# A nanobody against a bacterial phage-related protein

The target, a phage-related protein from bacteria: MKTFQFINKQSHKEFKALPDQIQKRFANDLNAIAQNKAPFSKFKHLTDSVGTGAIELIENGRPAYRTIYVAKFGDTVYILHSFTKTTNGVDRKAMDTAKRRYKAMLKEIEK

The starting nanobody: QVQLVESGGGVVQPGRSLRLSCAASGFIPEHSTMGWYRQAPGKQRELVASIVLSVGITQYADSVKGRFTISRDNSKNTMYLQMNSLKPEDTAVYYCATLAGLLASMKTYWGQGTQVTVSS

Predicted structure:
């Protein structure tokens, strides 16, 4: 069983800004992931845009919501970035944010 | 620095309940995860339950699901473990911990533990 950590204060604020129902749905997904089970929501691998082991959880709708996590390292699920989807295609700003946090996470883990 | 002090352990008969408390002194960031661990004699320490403080995301080991409940009193900087329907296999030293939550060098802090013994 894994635990959860927000990668930084900003990722925590972003998750808290999601509607309560969306927070609960993503929390259920993250709970399953921490028990080495598949998430209930749709998901997408972000290997190229963010890094190996990075996964985007998807809640479609009007508006749509996303949260990006990594569960590849140790006994921890790291929550990198949560956001409201405002584009129909790849959200370049969100991917850049998640990528920066992924790299910072690697530096801290390797210490 | 953060100090964690567990209380509420004891000797109880099977089927009874106990409530463990973990009082924290010092600053714990609201995005942190706190957890209860236990270690029985001759076994490795295992995670029993965890809570992500600000969002209330909780997790339970399969062996305690439906019997144990983790909670937090935000006003008292105290985490609880309500243990119902206790079994002899729940006998262990129970530890609370703050689990590293930030990219900057945040240490895991451990309490000293409280003994729970479940026996006839």
């Amino acid at each position: 069983m894994k635990t959860f950590q927000f990668i930084n204060k900003q990722s925590h604020k972003e998750f808290k800004a999601l509607p309560d129902q969306i927070q609960k749905r993503f929390a259920n997904d993250l709970n399953a992931i921490a028990q080495n089970k598949a998430p209930f929501s749709k998901f997408k691998h972000l290997t190229d845009s963010v890094g190996t082991g990075a996964i985007e959880l998807i809640e479609n709708g009007r508006p749509a919501y996303r949260t990006i996590y990594v569960a590849k390292f140790g006994d921890t699920v790291y929550i990198l970035h949560s956001f409201t989807k405002t584009t129909n295609g790849v959200d370049r700003k969100a991917m850049d944010t998640a990528k920066r946090r992924y790299k910072a996470m690697l530096k801290e883990i390797e210490k | 620095q953060v100090q964690l002090v567990e209380s509420g352990g004891g000797v109880v008969q099977p089927g009874r309940s106990l409530r463990l408390s973990c009082a924290a002194s010092g600053f714990i960031p609201e995005h942190s995860t706190m957890g209860w661990y236990r270690q029985a004699p001759g076994k490795q320490r295992e995670l029993v339950a965890s809570i992500v403080l600000s969002v209330g995301i909780t997790q339970y080991a399969d062996s305690v699901k439906g019997r144990f409940t983790i909670s937090r009193d935000n006003s008292k900087n105290t985490m609880y473990l309500q243990m119902n329907s206790l079994k002899p296999e729940d006998t262990a030293v129970y530890y609370c911990a703050t689990l590293a939550g930030l990219l900057a060098s945040m240490k895991t802090y451990w309490g000293q533990g409280t003994q729970v013994t479940v026996s006839s």

The site combines target strand residues, including Phe4, Gln5 and Phe6, with helix residues such as His12, Phe15, Ala27 and Met105. Numbering is sequential along each chain, and replacements are always in the binder. All structures and binding outcomes here are computed predictions, not assay results. Each mutant is compared with the current lead, initially the starting nanobody.

## The binding loops and the target's N-terminal strand

What does Gln59→Val + Ala104→Thr do, where Gln59 in CDR2 rests on target Met1 and Phe4, and Ala104 in CDR3 grazes target Glu108?

Predicted binding is about unchanged, so the starting design stays. Val59 adds target Ala34 and Thr104 settles against Glu108, without evident benefit.

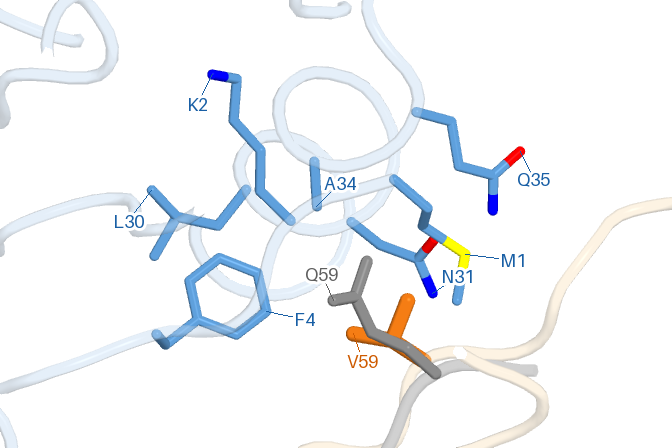
Gln59→Val near target Met1, Phe4 and Ala34, with the old side chain gray, the new one orange and target residues blue. Each close-up shows one of several predicted models, with close polar atoms joined by dashes; the discussion ignores those that don't recur across predictions.

What about Glu30→Val + Leu99→His + Gly101→Leu, where Glu30 lies against target His12, and Leu99 and Gly101 brush target Thr3 and Gln5, respectively?

This mutant is computed to be unfavorable. It yields no reliable pose, leaving the cause open.

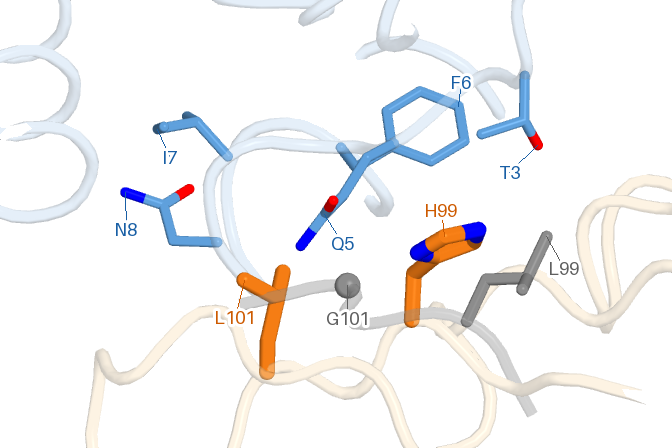
Gly101→Leu + Leu99→His near target Thr3, Gln5 and Phe6.

Does Ala100→Asn matter, at a CDR3 position with no steady hold on the target?

It is predicted to strengthen binding and becomes the current lead. Asn100 only skims target Gln5, but binder Gly101 and Leu103 gain backbone-to-backbone hydrogen bonds with target Phe6. Asparagine may favor a loop shape that pairs with the target strand.

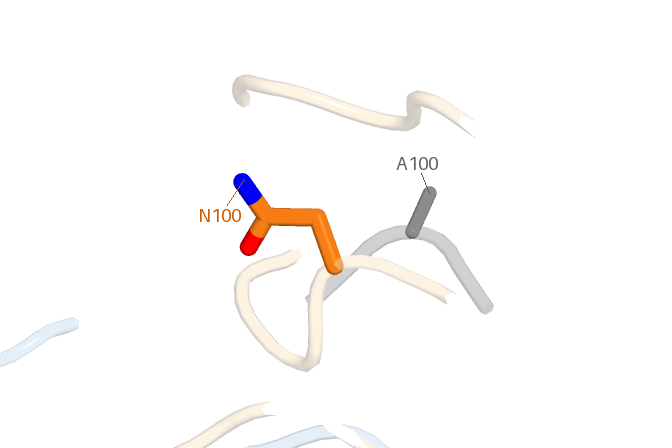
Ala100→Asn, with the old binder laid onto the new pose and no target residue close enough to draw.

How does Gly101→Arg + Leu102→Thr fare, given Gly101's backbone bond to target Phe6 and Leu102's packing against target Asn8 and Lys9?

The pair is inferior by the score and cannot be placed with confidence. Strand pairing may leave little room for a side chain at 101, though neither replacement is tested alone.

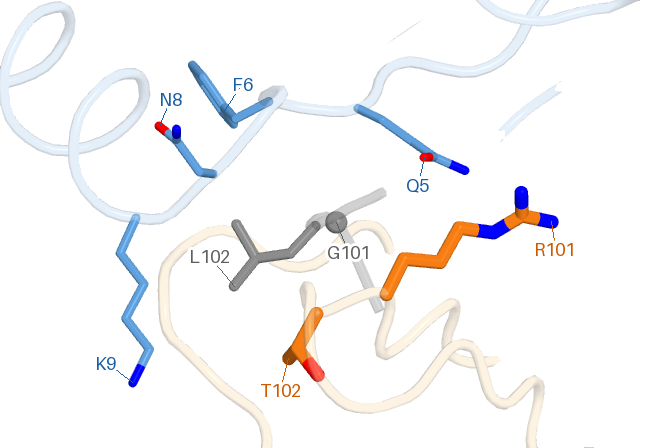
Gly101→Arg + Leu102→Thr laid onto the earlier pose, beside target Gln5, Phe6, Asn8 and Lys9.

What follows from Ile57→Pro + Thr58→Tyr in CDR2, where Ile57 touches target Phe4 and Ala27, and Thr58's backbone hydrogen-bonds to target Asn31?

Binding is predicted to weaken sharply, and no dependable pose emerges. Proline restricts the backbone and could distort this stretch, but the tyrosine may also contribute.

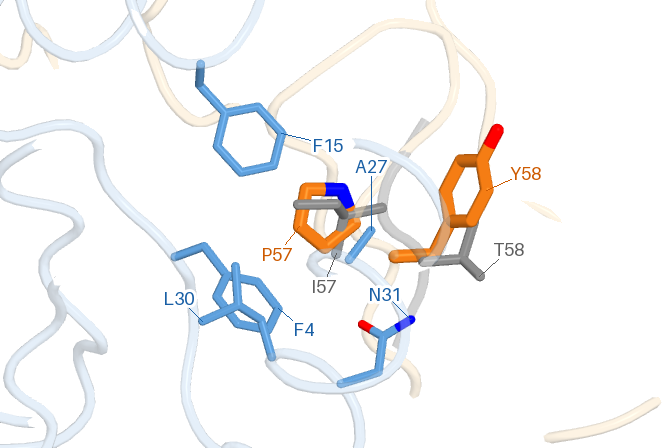
Ile57→Pro + Thr58→Tyr near target Phe4, Ala27 and Asn31.

And Gly101→Leu + Leu103→Tyr, where both old residues bond to the backbone of target Phe6, and Leu103 nestles among target Ile7, Tyr78, Met105 and Glu108?

The combination is computed to be unfavorable, with an uncertain pose. Like the earlier mutants at 101, it fits a preference for glycine without proving one.

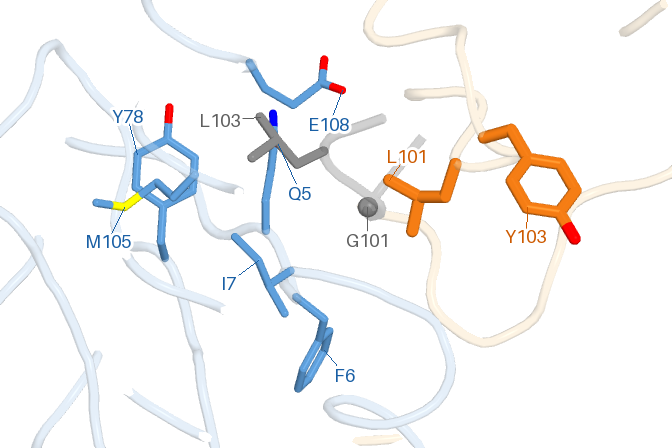
Leu103→Tyr + Gly101→Leu laid onto the earlier pose, near target Phe6, Ile7, Tyr78 and Met105.

## Around target Met1, Phe4 and His12

What happens with Gln59→His alone, replacing the glutamine against target Met1 and Phe4?

The mutant is far inferior by the score and has no trustworthy pose. Since valine is tolerated here alongside Thr104, the trouble may be fitting a rigid ring more than losing the amide.

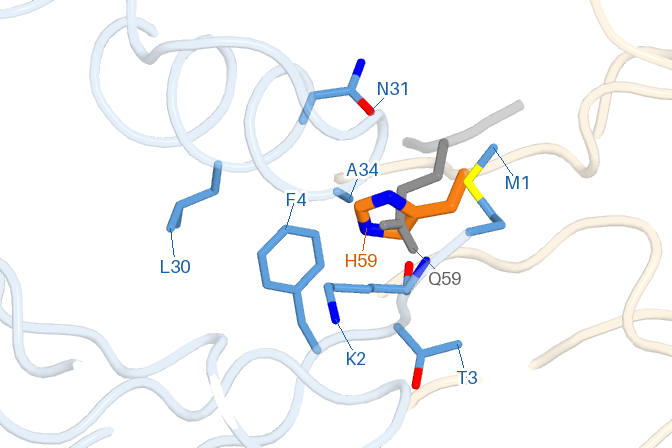
Gln59→His beside target Met1, Lys2 and Phe4.

How does Gln59→Tyr + Leu103→Lys compare, changing that same glutamine and the leucine beside target Ile7, Tyr78 and Met105?

It is predicted to weaken binding greatly, and its placement is unresolved. A ring at 59 and a charge in largely nonpolar surroundings at 103 are both plausible causes.

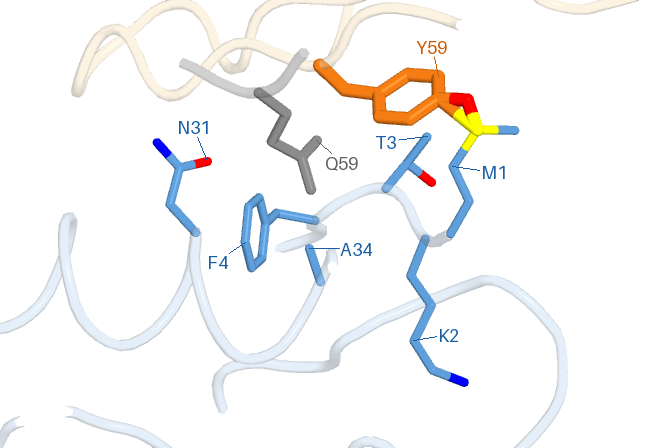
Gln59→Tyr near target Met1, Phe4 and Asn31.

What comes of His31→Tyr + Val55→Leu + Leu99→Val, where His31 in CDR1 meets target His12, Val55 in CDR2 meets target Phe15 and Lys16, and Leu99 has no lasting contact?

This mutant is computed to be strongly favorable, and all three replacements carry forward. Leu55 reaches target Phe4, Phe15, Leu30 and Ile79, Tyr31 adds target Phe6, and Val99 makes no stable contact. The longer leucine probably fills the hydrophobic patch between strand and helices better, although its effect is not isolated.

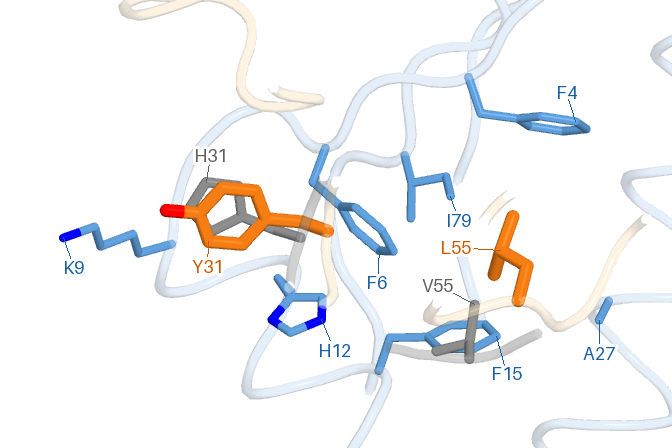
Val55→Leu + His31→Tyr among target Phe4, Phe6, His12, Phe15 and Ile79.

What does Ile57→Phe do, with Ile57 now against target Phe4, Ala27 and Asn31?

Predicted binding weakens markedly. Phe57 reaches target Phe15 and Gln23 but leaves Asn31, while binder Leu55 loses target Phe4 and Leu30, and Leu103 loses its bond to target Phe6. The ring seems to compete with Leu55 for space.

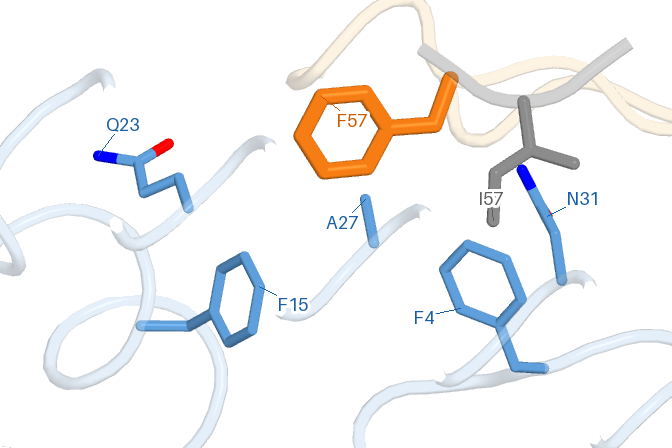
Ile57→Phe beside target Phe4, Phe15, Gln23 and Ala27.

## CDR3 and its neighboring loops

Where does Tyr31→His + Met106→Arg stand, given that Tyr31 lies on target Phe6 and His12, and Met106 just reaches target Gln5?

It is superior by the score and becomes the current lead. The restored His31 keeps only His12, while Arg106 lies along Gln5 and hydrogen-bonds to target Thr76. The backbones of binder Asn100 and Leu103 also gain bonds to Gln5. This polar network may explain the gain, though the two replacements are not separated.

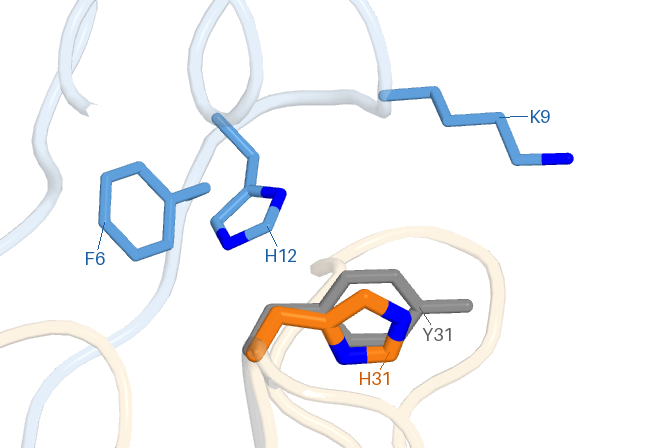
Tyr31→His near target Phe6, Lys9 and His12.

What about Leu102→Asp + Leu103→Trp, where Leu102 covers target Asn8 and Lys9, and Leu103 bonds to target Gln5 and Phe6 while touching Ile7, Tyr78, Met105 and Glu108?

The pair is computed to be highly unfavorable. The pose shifts, Asp102 loses steady contact, and Trp103 gives up Tyr78 and the backbone bonds. Tryptophan may be too bulky, and aspartate too short and polar to pack as leucine does.

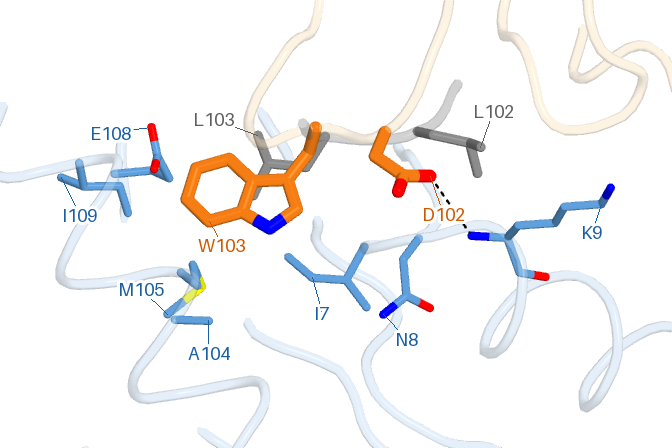
Leu103→Trp + Leu102→Asp near target Ile7, Asn8, Lys9, Met105 and Glu108.

How does Val52→Phe + Asn100→Asp + Leu102→Phe fare, with Val52 on target Phe4, Asn100 bonded to target Gln5, and Leu102 on target Asn8 and Lys9?

It is inferior by the score. Both phenylalanines touch more of the target, including Phe6, but Asp100 loses the Gln5 bond and binder Leu55 slips off target Phe4 and Leu30. The added packing apparently fails to offset those losses.

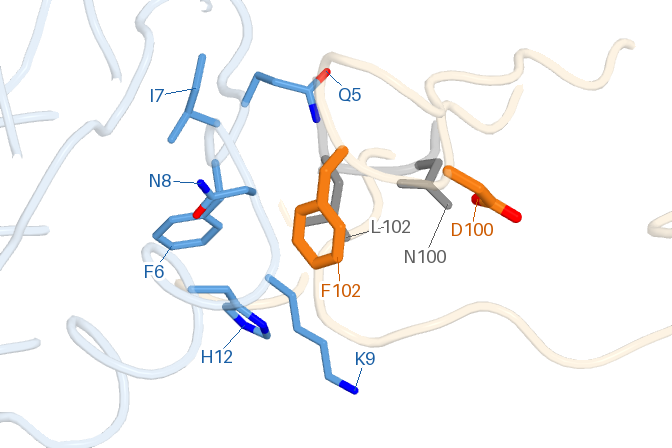
Leu102→Phe + Asn100→Asp beside target Gln5, Phe6, Asn8, Lys9 and His12.

Does Ala104→Arg make a difference, where alanine lightly contacts target Ile7 and Glu108?

It is computed to be roughly neutral and is not kept. Arg104 forms a salt bridge with Glu108, whose benefit may be cancelled by the cost of stripping water from the charges.

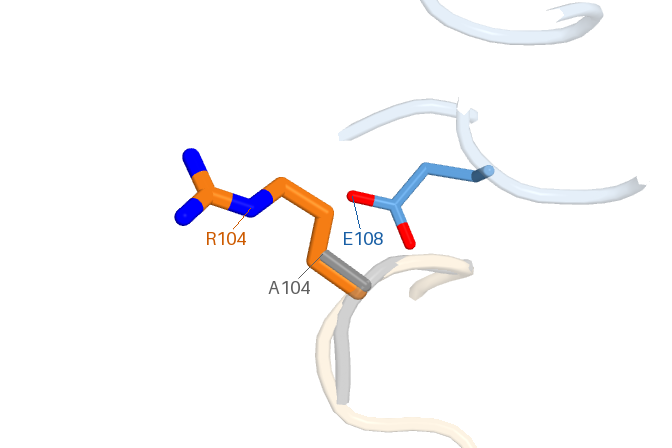
Ala104→Arg beside target Glu108.

What results from Leu55→Phe + Gln59→Asn + Leu102→Phe, where Leu55 sits among target Phe4, Phe15, Ala27 and Leu30, Gln59 engages target Met1 and Lys2, and Leu102 meets target Asn8 and Lys9?

The mutant is predicted to weaken binding substantially. Both rings add target Phe6, and Asn59 trades a hydrogen bond to Lys2's backbone for bonds to target Asn31 and Gln35. Binder Gly101 loses its Phe6 bond and Ile57 leaves Phe4, suggesting crowding, but the contacts do not clearly explain so large a drop.

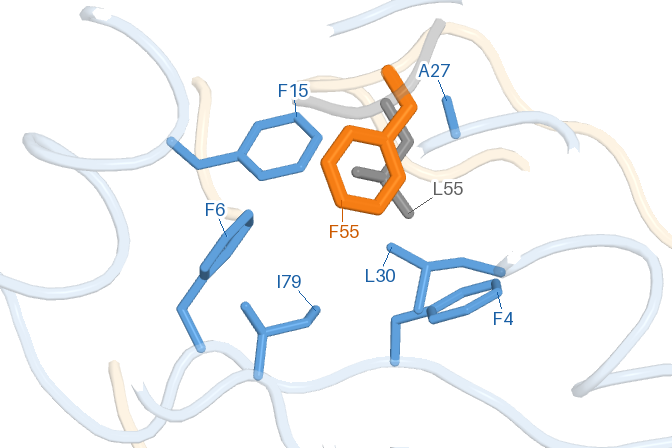
Leu55→Phe among target Phe4, Phe6, Phe15, Ala27 and Leu30.

What does Leu103→Gly do, removing the side chain that meets target Ile7, Tyr78, Met105 and Glu108?

It is far inferior by the score. Gly103 keeps only faint contact with Ile7 and Glu108, and its backbone bonds to target Gln5 and Phe6 vanish. Leucine's packing probably holds that backbone in position.

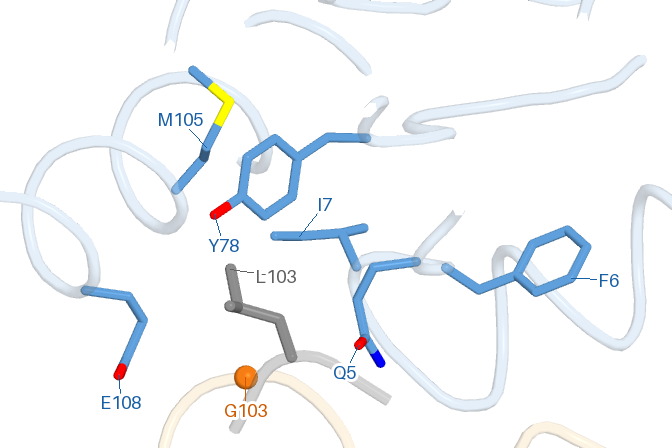
Leu103→Gly near target Phe6, Ile7, Tyr78 and Met105.

## The interface as a whole

The best design of the series carries Val55→Leu + Leu99→Val + Ala100→Asn + Met106→Arg. It has a confidently modelled interface and is predicted to bind far better than the start.

Its sequence: QVQLVESGGGVVQPGRSLRLSCAASGFIPEHSTMGWYRQAPGKQRELVASIVLSLGITQYADSVKGRFTISRDNSKNTMYLQMNSLKPEDTAVYYCATVNGLLASRKTYWGQGTQVTVSS

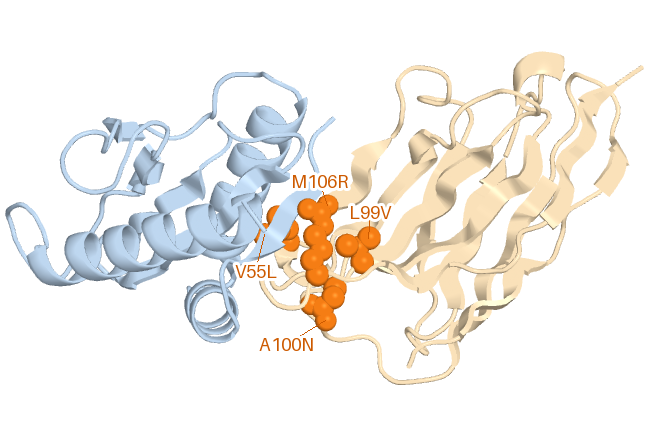
The whole final complex, with the target pale blue, the binder pale orange and side chains that differ from the start as orange spheres.

What does this target want from a binder?

The predictions favor medium-sized aliphatic side chains on its hydrophobic patches: binder Val52, Leu55 and Ile57 around target Phe4, and binder Leu103 against target Ile7, Tyr78 and Met105. They also favor a CDR3 backbone bonded to target Gln5 and Phe6, supported by Asn100 and probably Gly101. Binder Leu102 on target Asn8 and Lys9, and the long, polar Arg106 reaching target Thr76, appear suitable, though they are judged only in combinations.

The predictions argue against rings at binder positions 57 and 59 and against removing the side chain at 103. Less directly, they disfavor proline at 57, large side chains at 101, and aromatic or charged residues at 103. Extra contacts, even a salt bridge, do not by themselves ensure stronger predicted binding.